Researcher: The target is the N-terminal domain of a bacterial ATP synthase F1 delta/epsilon subunit: MKKFKFELVGIEKNYLEEEIEALICETDLGEISILANHHPLITVVKKGEIKIKKNGEIQKILLPFDSILEVKENKARILTMFPI

The starting nanobody is: QVQLQESGGGLVQAGGSLRLSCAVSGITSNVDFFYWYRQAPGKQRELVAIIAVTGVALYADSAKGRFTISRDNTKNTVYLQMDNLKPEDTAVYYCNALDDYKSYWGQGTQVTVSS

Co-folded model of the target and the binder:
Amino acid sequence: MKKFKFELVGIEKNYLEEEIEALICETDLGEISILANHHPLITVVKKGEIKIKKNGEIQKILLPFDSILEVKENKARILTMFPI
Amino acid sequence: QVQLQESGGGLVQAGGSLRLSCAVSGITSNVDFFYWYRQAPGKQRELVAIIAVTGVALYADSAKGRFTISRDNTKNTVYLQMDNLKPEDTAVYYCNALDDYKSYWGQGTQVTVSS
Repeated sequence: MKKFKFELVGIEKNYLEEEIEALICETDLGEISILANHHPLITVVKKGEIKIKKNGEIQKILLPFDSILEVKENKARILTMFPI
Repeated sequence: QVQLQESGGGLVQAGGSLRLSCAVSGITSNVDFFYWYRQAPGKQRELVAIIAVTGVALYADSAKGRFTISRDNTKNTVYLQMDNLKPEDTAVYYCNALDDYKSYWGQGTQVTVSS
């Protein structure tokens, strides 16, 4: 399965930096899935549970605040407003 | 060398407005994200707002409905319009630029809201 770099970025440090297969999260327009080589995107991700697929397994991560998702150049970053 | 220059702070009466500016030099592309933070005496620094290069923005609960973050990409400058100011908004306001995984801070500008 094709992979891309995923980062969960806070004000003072990166909380997570991994190669993943999929990111599933909730936006103002509904749930989205990000796969490798996704077109560029910047959007709001609603607080709550997000999912990453890594090595065929789903890992769940709780976002305590609305955040910004940036997808570009085969990378996805979630910029959180506060420490997770 | 990256430099951030904040301006627009000052003394204002409650209910008044101020517009903060932060100009960035030393970055040739558009800055990925701008942040505004504030720190009141004896308190931890708190995030006020974030804006992405596209104009997508988020606000802290304390700022929603009263503050507006915006940016001018041709000038690599971020703004914070602060309306209906309250004494509890008194703080040093800092801009931060996040570009290519690097974070740069301004020196801050004082905002003082009198009753």

With each chain numbered sequentially, how does it sit?

Modeller: Its CDR2 covers a largely hydrophobic surface, with A52, T54 and V56 against target I42, and I50 and L58 against target I68 and M81. In CDR1, F33 rests on target E70 and L79, while D32 forms salt bridges with target K72 and R77. CDR3's Y101 meets target E7 and R77, and framework residues reach target I11 and M81. All structures and outcomes here are computed predictions, not experimental measurements.

Researcher: With that as the baseline, what does F33W+Y35F+L58M do?

Modeller: It is predicted to weaken binding sharply. The mutations enlarge the ring over target L79, remove a hydroxyl nearby and put a more flexible chain against target V44, I68 and M81. No reliable pose emerges, and their effects cannot be separated.

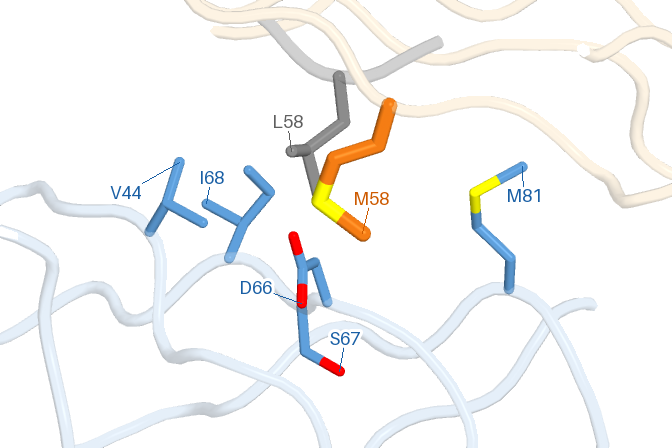
L58M beside target V44, I68 and M81, with the old side chain gray, the new one orange and target residues blue. These views use one predicted model apiece and draw its polar contacts as dashes; only those that persist from model to model count as bonds in the text.

Researcher: And F33H+A57I+Y101L?

Modeller: Expect a large reduction in affinity, with no dependable pose. Histidine makes the ring on target L79 more polar, isoleucine adds bulk near target V44, and leucine replaces the aromatic against target E7 and R77. Any could contribute.

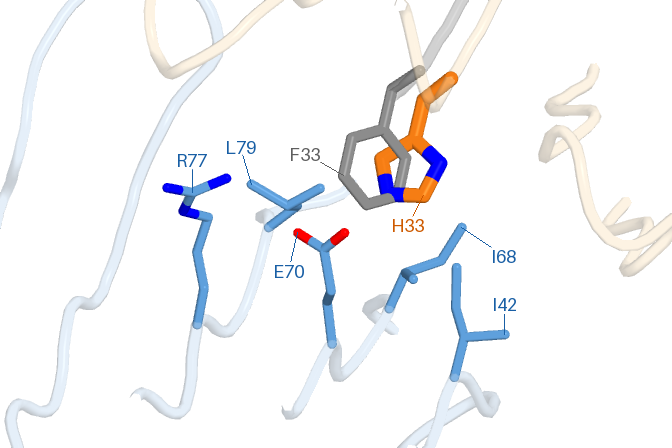
F33H near target E70, R77 and L79.

Researcher: What about L58K alone?

Modeller: Binding is predicted to weaken greatly, and the placement becomes uncertain. L58 nestles among target V44, D66, S67, I68 and M81. Despite the nearby aspartate, this mostly nonpolar site probably resists burying a charge.

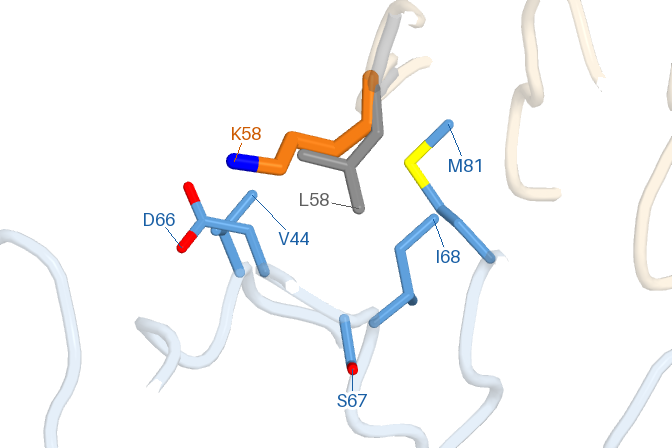
L58K laid onto the baseline pose, among target V44, D66, I68 and M81.

Researcher: How does T54V fare?

Modeller: It is expected to reduce affinity substantially, leaving no convincing pose. Valine keeps threonine's shape and would seem to suit target I42, so the contacts don't explain this. The hydroxyl may help the loop or its exposure to water.

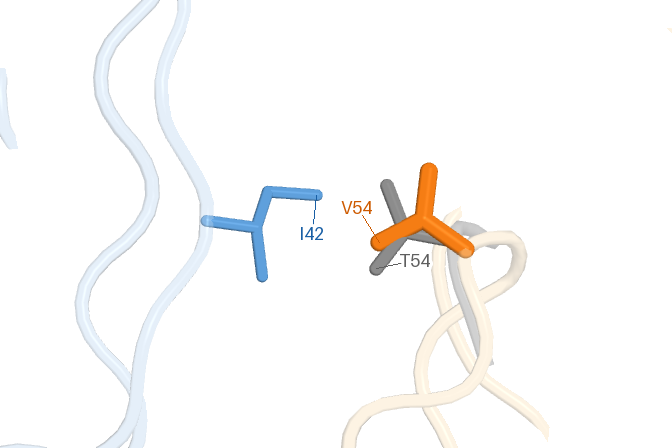
T54V beside target I42.

Researcher: What happens with A52Y+T54Y+L98R?

Modeller: This candidate is predicted to weaken binding, and its pose is unresolved. Two large rings may crowd target I42, while arginine in CDR3 could repel target R77, which L98 only grazes.

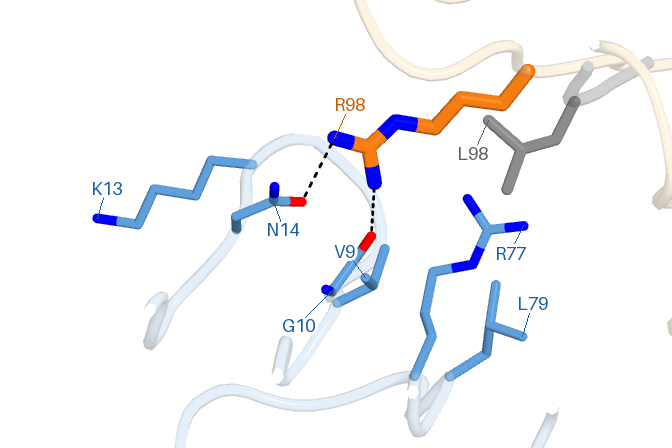
L98R near target V9, R77 and L79.

Researcher: And A52M+L58W?

Modeller: A steep reduction in affinity is expected, without a trustworthy pose. Both mutations enlarge CDR2 side chains that already touch the target, at I42 and around I68, so crowding is plausible.

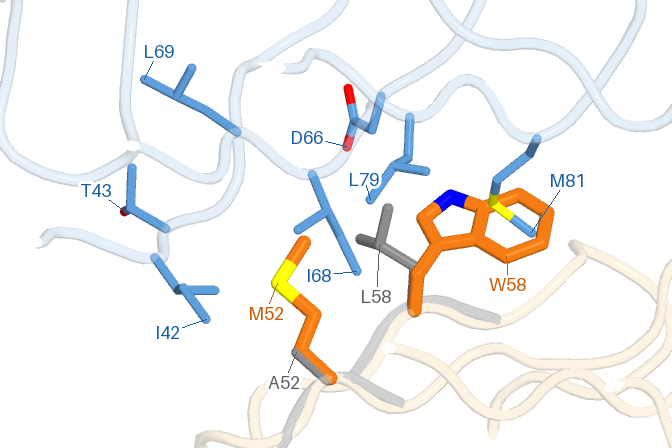
A52M+L58W laid onto the baseline pose, near target I42, I68 and M81.

Researcher: What does Y35F+T54H give?

Modeller: Much weaker predicted binding, and no clear placement. Y35, which just brushes target L79, loses its hydroxyl, while a bulkier ring replaces the threonine on target I42. Either might be responsible.

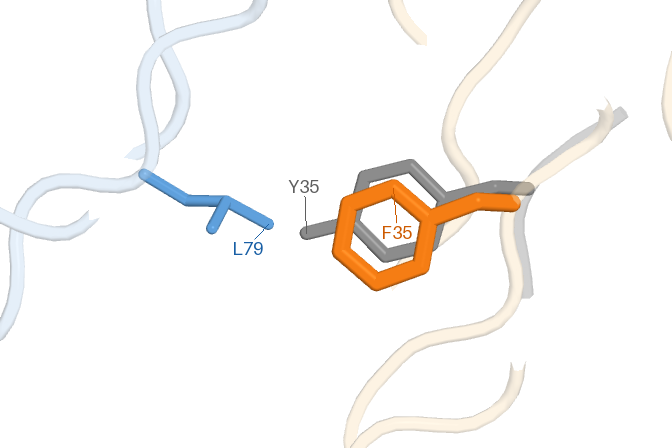
Y35F beside target L79.

Researcher: How about F33S?

Modeller: It is predicted to weaken binding markedly, with no settled pose. Serine is probably too small and polar to replace the ring's coverage of target E70 and L79.

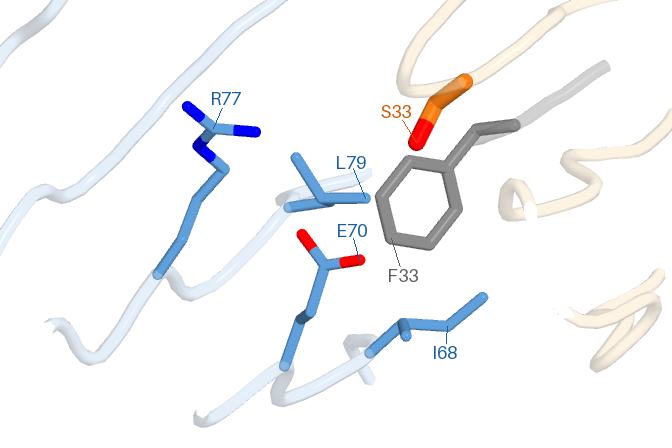
F33S near target E70 and L79.

Researcher: And F33L+Y101I?

Modeller: The pair is expected to reduce affinity greatly, and the pose is again uncertain. Both stay hydrophobic, but the flat faces against target L79 and R77 disappear. Shape may matter, though neither mutation is isolated.

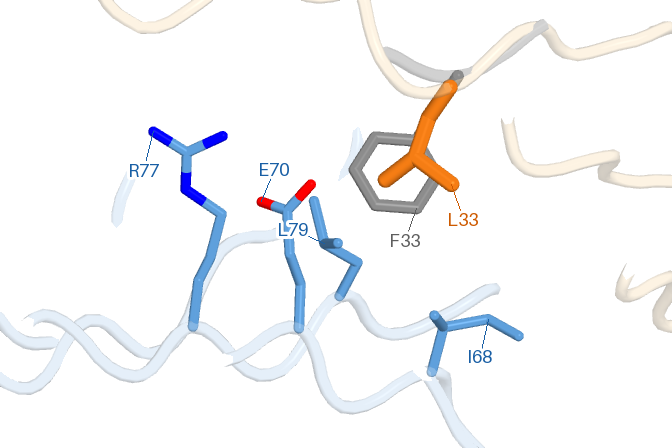
F33L near target E70, R77 and L79.

Researcher: What comes of T54N+L58V+Y101L?

Modeller: It is predicted to strengthen binding and becomes the baseline. N54 stays polar and still touches target I42, and the smaller V58 keeps all of leucine's partners. L101 retains target R77 but loses E7, while binder V56 gains target T43. CDR2 may sit more snugly, but the credit belongs to the set.

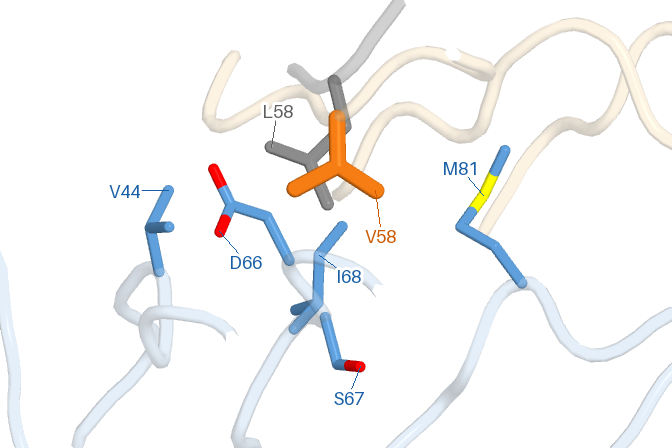
L58V among target V44, D66, S67, I68 and M81.

Researcher: From there, what does F33E do?

Modeller: Predicted binding weakens dramatically, and no firm pose remains. Glutamate removes the ring from target L79 and brings negative charge toward target E70, both likely penalties.

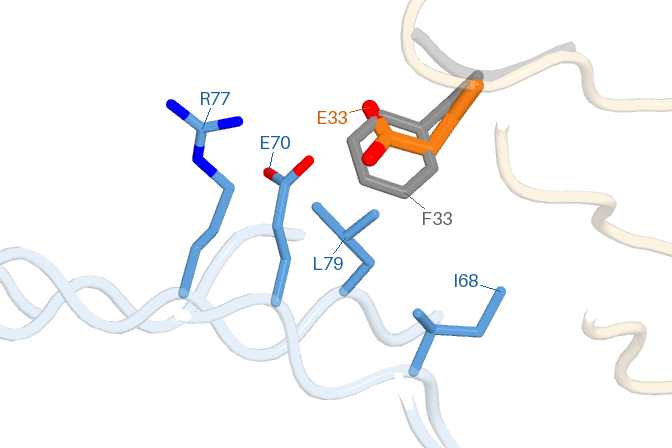
F33E near target E70, R77 and L79.

Researcher: And S29G?

Modeller: Affinity is expected to stay about the same, so the baseline keeps serine. Neither residue makes lasting contact with the target from this part of CDR1.

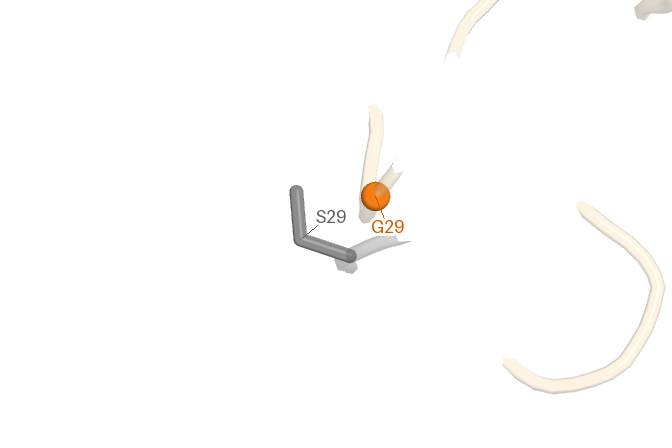
S29G, with no target residue close enough to be drawn.

Researcher: What about V58K?

Modeller: It is predicted to weaken binding severely, with no credible pose. As with L58K, a long, charged chain seems ill-suited to the site lined by target V44, I68 and M81.

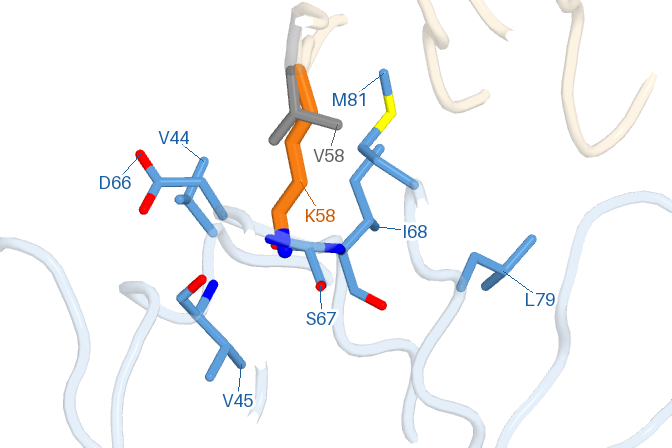
V58K laid onto the baseline pose, among target V44, D66, I68 and M81.

Researcher: How does Y35W compare?

Modeller: It is expected to enhance affinity greatly and is carried forward. Where tyrosine only skims target L79, tryptophan lies against G10, I11 and L79, apparently filling spare room. Binder R45, I50 and V56 also gain target I84, T80 and I68, respectively, although L101 loses target R77.

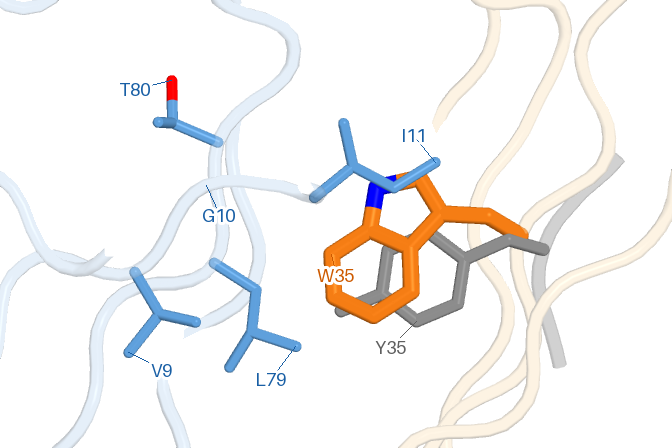
Y35W beside target G10, I11 and L79.

Researcher: What follows from I50T+N96T+S103T?

Modeller: A large predicted reduction in affinity. Smaller, more polar T50 keeps target I68 and M81 but loses L79 and T80. In CDR3, T96 still rests on target I11, and T103 remains marginal there. Poorer packing at binder position 50 is a plausible cause, though unproven.

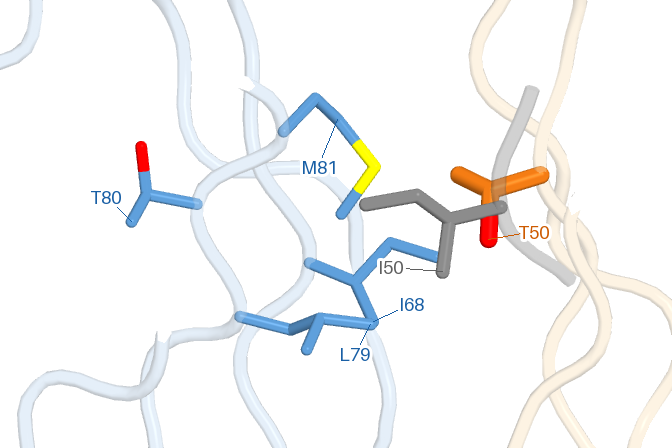
I50T near target I68, L79, T80 and M81.

Researcher: And I50L+Y59F?

Modeller: Together they are predicted to strengthen binding, and both are kept. L50 holds target I68 and L79 but releases T80 and M81, while F59, like tyrosine, only grazes M81. Binder L47 gains target I84, and A52 loses target I42. Leucine's different branching may fit better, but these contacts don't clearly explain the gain.

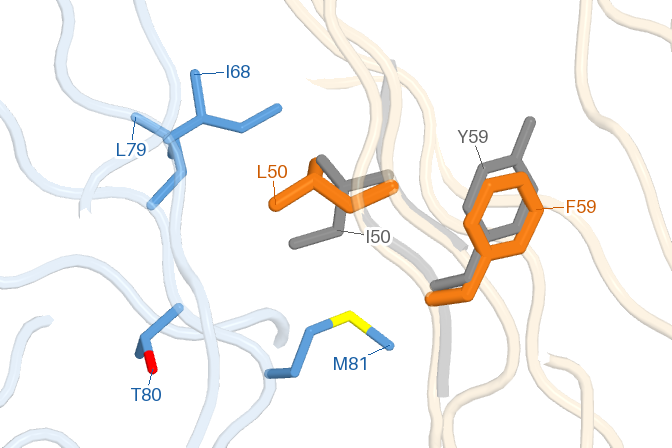
I50L+Y59F near target I68, L79, T80 and M81.

Researcher: Which design is best overall?

Modeller: The one carrying Y35W+I50L+T54N+L58V+Y59F+Y101L, with a confidently modelled interface and far stronger predicted binding than the start: QVQLQESGGGLVQAGGSLRLSCAVSGITSNVDFFWWYRQAPGKQRELVALIAVNGVAVFADSAKGRFTISRDNTKNTVYLQMDNLKPEDTAVYYCNALDDLKSYWGQGTQVTVSS

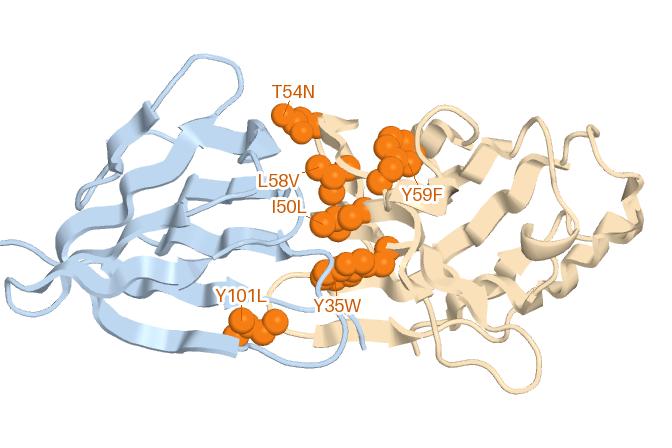
The final complex, with the target pale blue, the binder pale orange and side chains that differ from the start as orange spheres.

Researcher: So what does this target want from a binder?

Modeller: The predictions favor closely fitted hydrophobic coverage. On the binder, that means phenylalanine at 33 over target E70 and L79, tryptophan at 35 against target G10, I11 and L79, leucine at 50 on target I68 and L79, and a compact aliphatic residue at 58 among target V44, I68 and M81. Framework Y37 and L47 extend the coverage to target I11 and I84.

Around that core, the best design has a small polar residue at 54 and salt bridges from binder D32 to target K72 and R77, and from binder R45 to target E12, although D32 also lies near the like-charged target E70.

The predictions argue against serine or glutamate at binder position 33, lysine at 58 and valine at 54. Bulky residues at 52, 54 and 58 and threonine at 50 also look unfavorable, though that evidence comes only from combined mutations.